# Binder mutations at the interface with ribosomal protein bL9

The target is large ribosomal subunit protein bL9 from bacteria.

Target sequence: MKVILLKDVDRLGQAGEVVEVAPGFAQNYLIPQSMGLLATDANVAQFESRRKQHEAAAERERRAAETLAKELEKDSLTVQVRVGEEDRLFGSVTVQNILDLLKEKGYEVDRRVVQLDEPIRALGVYNIELRLHAEVATTIKLWVVKE

Starting binder sequence: SPESELEAELARERYLRTLDRLVEEIEAAKKKGEAAVKRIAKELARVMAEYRQAEYRRELEEEEEEQQ

Folding the sequences together gives this model.
């Protein structure tokens, strides 16, 4: 009996796979526990169609993120800061400062897009990672310069 | 809830259609120049940010309901 797995089943297969199993195992275990569907031609066709639609929708969002990434990487950000001795900042450049700079350029992005491990405390040029999507990241240059 | 799930599904499709339109507009705007492309890219960024905020709020609300 062929069954479409709705969940990963140890030593049998992954969710979405069609597997051959004993009828009793399918009818008394997999199907009643919503772990599988009978793999009729109709069920297989519907499952494949829904899977393709889901993948297409995910691809639409990833493509949009890549399009935005290409435009963002052409830009750069500049912040003028006050420094003390040896070009050390009195304060720091934080995620919020970067969000504000992006907004001044007209880009409103979610705070979680900006990947900054530690606040910036020295003059220089930094490549700031922007994670626009789970599969799409880009960088934008940040010029931290003296007032 | 089934109604909340339907609303989320409809919101996602409207969002994806908006993304598709903006991507197409960027491609068309390349003939008009860099300023036109940048204007549309800013709108694309805003649309993505707004959707993520709405999605996050919905996830928090669902977690609160499950904890009741």
């Amino acid at each position: 009996m062929k069954v479409i797995l709705l969940k990963d089943v140890d030593r049998l297969g992954q969710a979405g796979e069609v597997v051959e199993v004993a009828p009793g195992f399918a009818q008394n275990y997999l199907i009643p526990q919503s772990m599988g569907l009978l793999a009729t031609d109709a069920n297989v066709a519907q499952f494949e169609s829904r899977r393709k639609q889901h993948e297409a929708a995910a691809e639409r969002e990833r493509r949009a993120a890549e399009t935005l990434a290409k435009e963002l990487e052409k830009d750069s950000l500049t912040v003028q800061v006050r420094v003390g001795e040896e070009d050390r900042l009195f304060g720091s450049v934080t995620v919020q400062n970067i969000l504000d700079l992006l907004k001044e350029k007209g880009y409103e992005v979610d705070r979680r897009v900006v990947q900054l491990d530690e606040p910036i405390r020295a003059l220089g040029v930094y490549n700031i990672e922007l994670r626009l999507h789970a599969e799409v990241a880009t960088t934008i240059k940040l010029w931290v310069v003296k007032e | 809830s089934p109604e909340s799930e339907l609303e989320a599904e409809l919101a996602r499709e409207r969002y994806l259609r908006t993304l598709d339109r903006l991507v197409e507009e960027i491609e068309a705007a390349k003939k008009k120049g860099e300023a036109a492309v940048k204007r549309i890219a800013k709108e694309l960024a805003r649309v993505m940010a707004e959707y993520r905020q709405a999605e996050y709020r919905r996830e928090l609300e669902e977690e609160e309901e499950e904890q009741q």

All structures and binding effects described here are predicted by computation, not measured in a laboratory.

## Side chains along the two binder helices

In round 1, grafting D20A and K42E onto the starting binder, the initial baseline, greatly loosens its predicted grip. No reliable binding pose emerges. Ala20 cannot form Asp20's salt bridge with target Arg60. Glu42 reverses the charge of a helix 2 lysine that hydrogen-bonds to the backbone of target Lys105 and rests on target Gly106 and Tyr107.

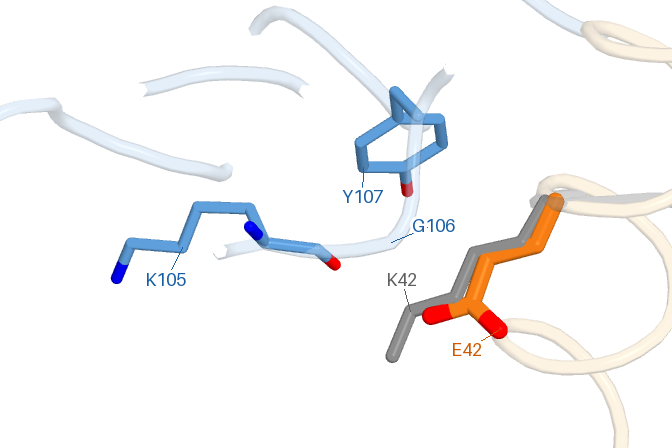
K42E beside target Lys105, Gly106 and Tyr107, with the old side chain gray, the new one orange and target residues blue. Here and below, any dashes link polar atoms that lie close in one sampled model; the text follows the consensus of the predictions, so the two can differ.

Round 2's L19Y and A45S are likely very detrimental to binding. In the baseline, Leu19 on helix 1 lies against target Glu61 and Ala64, and Ala45 on helix 2 meets target Leu68. The variant cannot be placed with confidence, perhaps because these spots suit neither added bulk nor a hydroxyl.

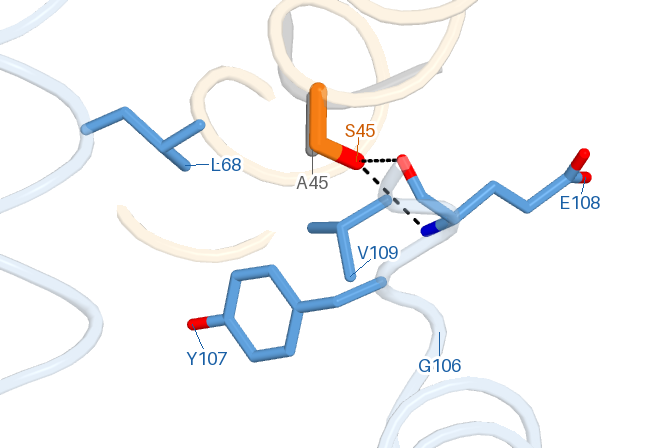
A45S with target Leu68 and Gly106 through Val109.

Round 3 introduces L16E and L44T, and the predicted verdict is strongly destabilizing for binding. Binder Leu16 covers target Ala57, Arg60 and Glu61, while binder Leu44 covers target Ala64 and Leu68. Exchanging them for an acid and a shorter polar residue probably sacrifices hydrophobic packing, and the pose becomes uncertain.

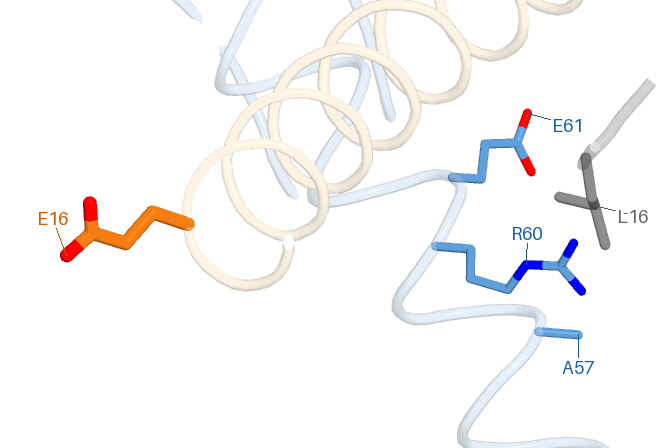
L16E overlaid on the baseline pose, with target Ala57, Arg60 and Glu61.

Between the baseline and round 4's L19D and R52Q variant, the baseline is predicted to bind far better. The variant has no dependable pose. Asp19 would put a negative charge beside target Glu61, and Gln52 may not preserve Arg52's hydrogen bond to the backbone of target Leu132.

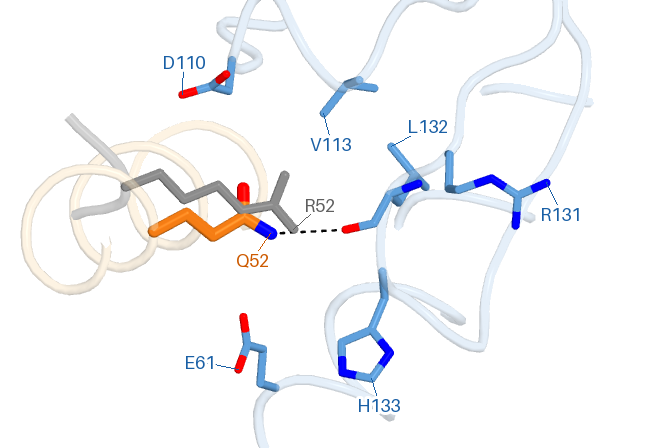
R52Q with surrounding target residues, including Asp110 and Leu132.

In round 5, R12A and I26T sharply lower predicted affinity. Ala12 cannot replace Arg12's salt bridge with target Glu61, and Thr26 offers less nonpolar surface than Ile26 to target Thr67. Weakening two widely spaced helix 1 contacts may explain why no clear pose remains.

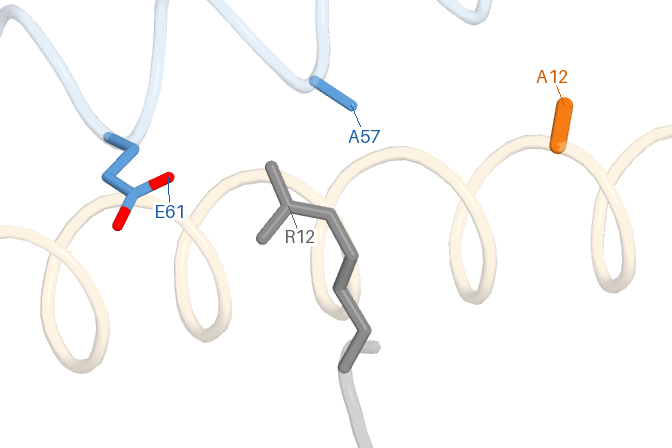
R12A overlaid on the baseline pose, with target Ala57 and Glu61.

For Y15K and I26G in round 6, the predicted binding outlook is strongly negative, again without a trustworthy pose. The binder gives up the Tyr15 side chain, which contacts and hydrogen-bonds to target Glu61. Glycine at position 26 removes the side chain facing target Thr67 and may also destabilize the helix.

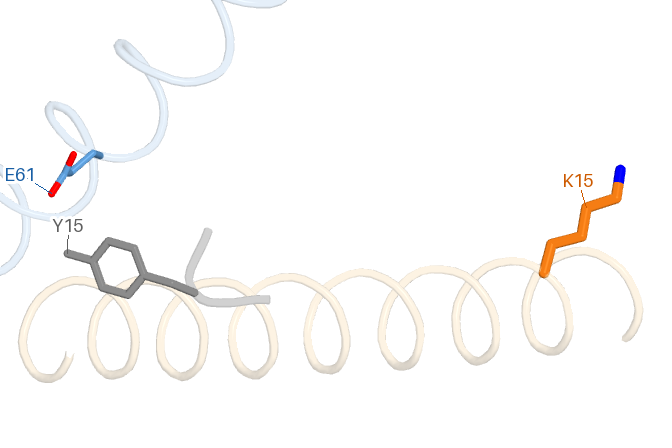
Y15K overlaid on the baseline pose, with target Glu61.

Adding E13Q and L19H in round 7 greatly weakens the modelled grip. Gln13 lacks the charge behind Glu13's salt bridge with target Arg60, and His19 brings a polar ring to the leucine site on target Glu61 and Ala64. The pose is too uncertain to show new contacts.

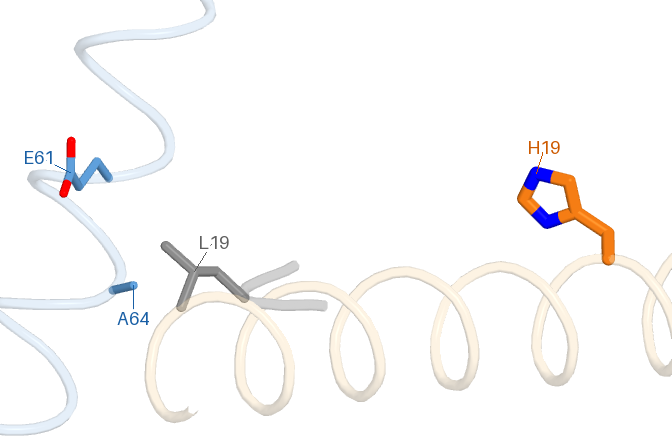
L19H overlaid on the baseline pose, with target Glu61 and Ala64.

## Helix 2 and the target's 105–112 segment

In round 8, K42R and Y56E are likely beneficial for binding, and both enter the baseline. Arg42 retains the lysine's backbone hydrogen bond to target Lys105 and its contacts with target Gly106 and Tyr107. Tyr56 only leans on target Arg112, whereas Glu56 forms a salt bridge with it, and binder Arg52 now touches that residue too. The new charge pair is a plausible source of the gain, although neither mutation is tested alone.

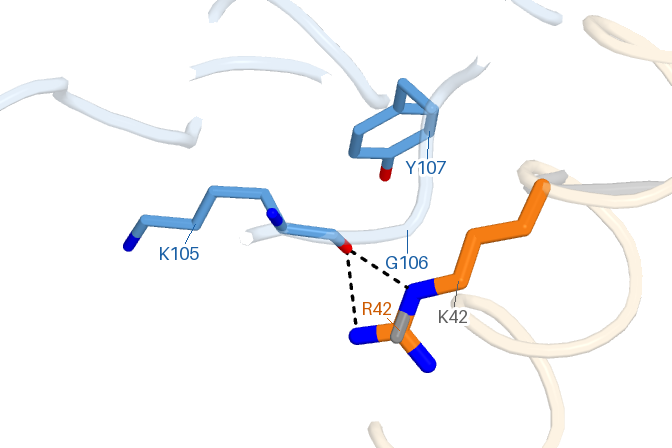
K42R with target Lys105, Gly106 and Tyr107.

## Contacts along the target helix

Round 9 pairs L19Q with D20E, a combination computed to be strongly destabilizing for binding. Gln19 still meets target Glu61 and Ala64, Glu20 keeps the salt bridge with target Arg60, and binder Met48 gains contact with target Leu68. However, binder Glu13 loses its bridge to target Arg60, and binder Tyr15 leaves target Glu61. A polar amide may fill the leucine's place without supplying its hydrophobic benefit.

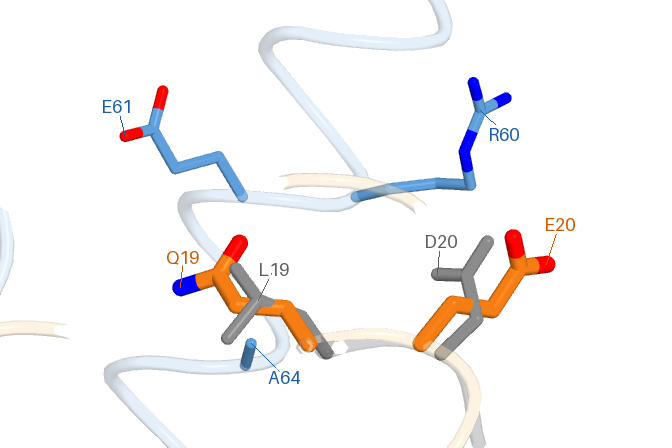
L19Q and D20E with target Arg60, Glu61 and Ala64.

Round 10 tests K38R and L44F, and the baseline is by far the better predicted binder. Lys38's salt bridge with target Asp75 gives way to a glancing Arg38 contact. Phe44 still covers target Ala64 and Leu68, but binder Ala41, Ala45 and Met48 lose contact with target Glu71, Leu68 and Ala65, respectively. The larger ring may push helix 2 away, and new contacts from binder Ile26 and Lys30 to target Glu71 do not appear to compensate.

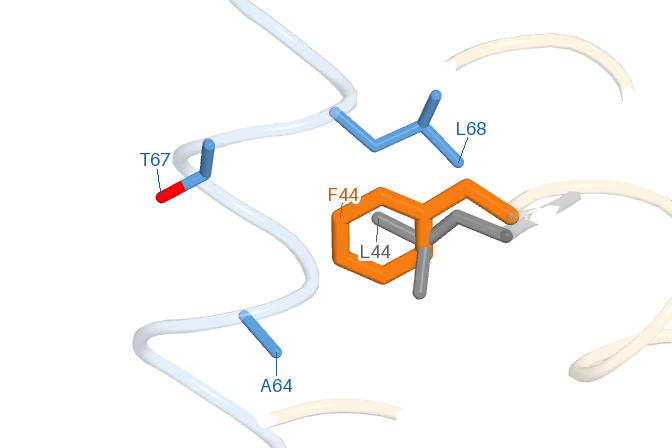
L44F with target Ala64, Thr67 and Leu68.

## Around target Arg60 and Asp110

In round 11, R17N and R52A raise predicted affinity, and both are carried forward. Binder Arg17 only grazes the like-charged target Arg60, whereas Asn17 hydrogen-bonds to it. In the current baseline, binder Arg52 forms a salt bridge with target Asp110 but also sits close to the positive target Arg112. Ala52 gives up the bridge while still touching Asp110. Relief of repulsion at both sites may outweigh this loss and that of binder Tyr15's contacts with target Glu61.

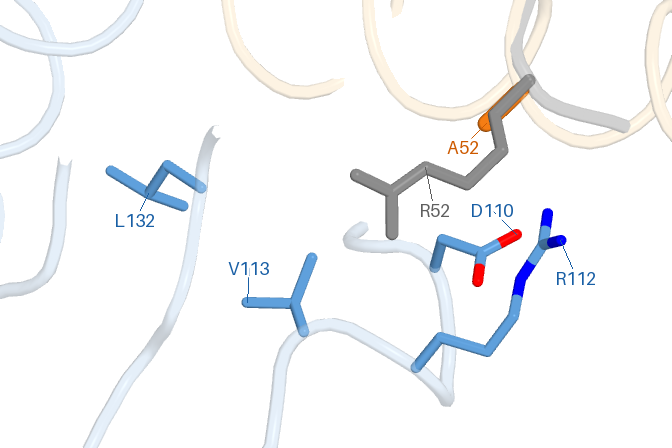
R52A with target Asp110, Arg112, Val113 and Leu132.

The computed outlook for round 12, L16E with D20W, is strongly negative. Glu16 keeps only target Ala57 of the leucine's three partners, and Trp20 lies against target Arg60 without the aspartate's salt bridge. Binder Tyr15 returns to target Glu61, but binder Glu13 loses its bridge to target Arg60 and binder Leu44 loses target Leu68.

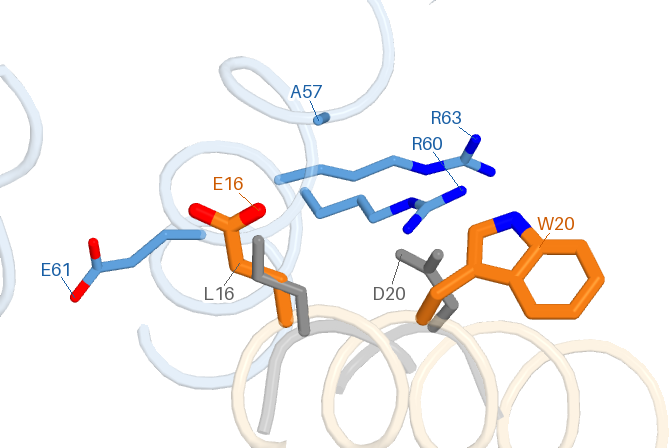
L16E and D20W with target Ala57, Arg60, Glu61 and Arg63.

Round 13 grafts L16Q and R42E onto the baseline and greatly loosens its predicted grip, leaving no credible pose. Gln16 makes the leucine site on target Ala57, Arg60 and Glu61 polar. Glu42, as in round 1, lacks a side-chain hydrogen-bond donor for the backbone of target Lys105.

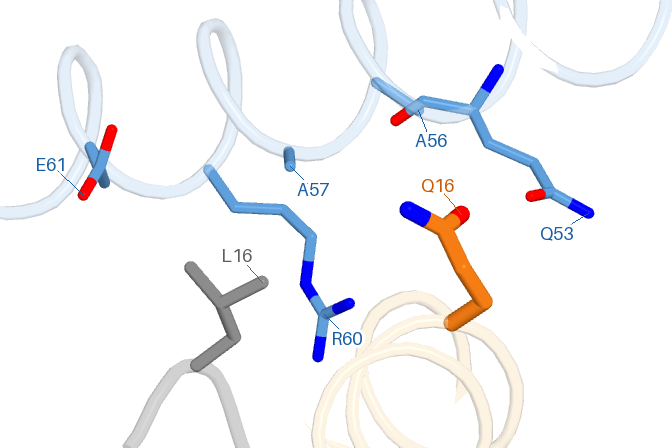
L16Q overlaid on the baseline pose, with target residues including Ala57, Arg60 and Glu61.

L16F and Q53R, in round 14, are likely very harmful to binding. Phe16 contacts target Ala57 and Arg60, with a backbone hydrogen bond to the latter, but misses target Glu61. Gln53 only brushes target Asp110, whereas Arg53 forms a salt bridge with target Glu108, and binder Tyr15 regains target Glu61. Yet binder Arg12 and Glu13 both lose their salt bridges, suggesting that position 16 needs leucine's shape as well as its hydrophobicity.

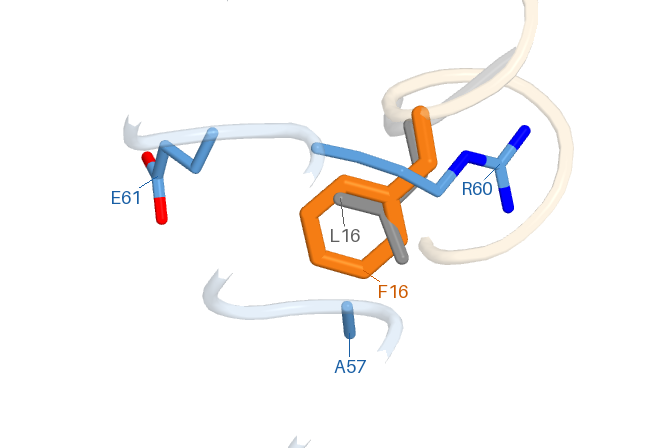
L16F with target Ala57, Arg60 and Glu61.

Round 15 combines E13Q and D20L, and the predicted verdict is roughly neutral for binding, so the baseline stays. Both salt bridges to target Arg60 disappear: Gln13 makes no lasting contact, while Leu20 rests against the arginine. These bridges seem dispensable here, perhaps because nonpolar packing compensates. In hindsight, L19H is the likelier problem in round 7, though the baseline has since changed.

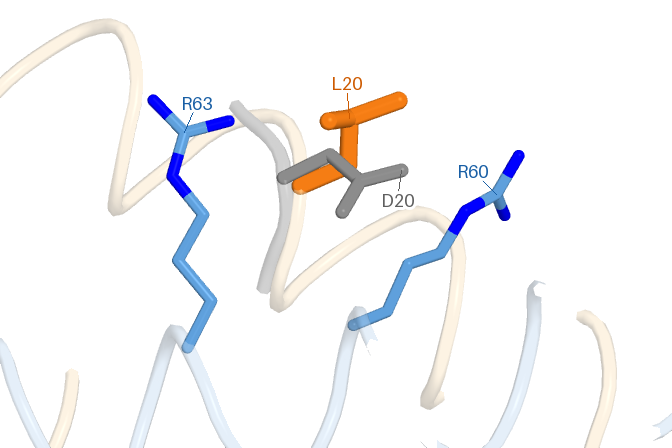
D20L with target Arg60 and Arg63.

## The middle of helix 2

Round 16 compares L44N and R46F with the baseline, which is expected to bind far better. The variant has no well-defined pose. Binder Arg46 makes only marginal contact with target Glu108, so placing polar Asn44 at the leucine site on target Ala64 and Leu68 is the more likely cause.

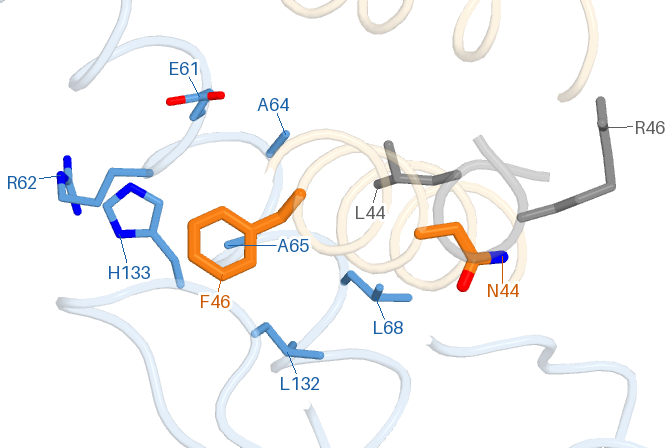
L44N and R46F overlaid on the baseline pose, with target residues including Ala64, Ala65 and Leu68.

## What the predictions favor

The best design is the round 11 variant, carrying R17N, K42R, R52A and Y56E. It has a confidently modelled interface and is predicted to bind far better than the starting binder.

Final binder sequence: SPESELEAELARERYLNTLDRLVEEIEAAKKKGEAAVKRIARELARVMAEYAQAEERRELEEEEEEQQ

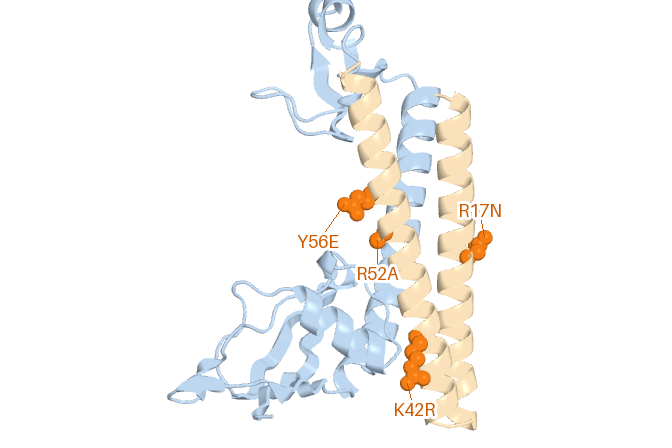
The final complex, with the target pale blue, the binder pale orange and side chains that differ from the start as orange spheres.

Because mutations come in pairs, preferences at single positions are inferences. The predictions favor leucine at binder positions 16, 19 and 44, against the target helix from Ala57 to Leu68. Every variant replacing one of them, whether with a polar, charged or aromatic residue, fares far worse. Binder Val23, Ile26, Ala45 and Met48 extend this nonpolar surface, and variants altering Ile26 or Ala45 also fare poorly.

Around this core, the predictions favor binder Arg12 opposite target Glu61, binder Lys38 opposite target Asp75, and a long basic donor at binder position 42 for the backbone of target Lys105. They also favor an acid at binder position 56 for target Arg112, despite the nearby target Asp110, along with a neutral hydrogen-bonding residue at 17 and a small one at 52. The salt bridges from binder positions 13 and 20 appear more negotiable. The features to avoid are polar or bulky replacements for the core leucines, glutamate at position 42, and positive charges crowding target Arg60 or Arg112.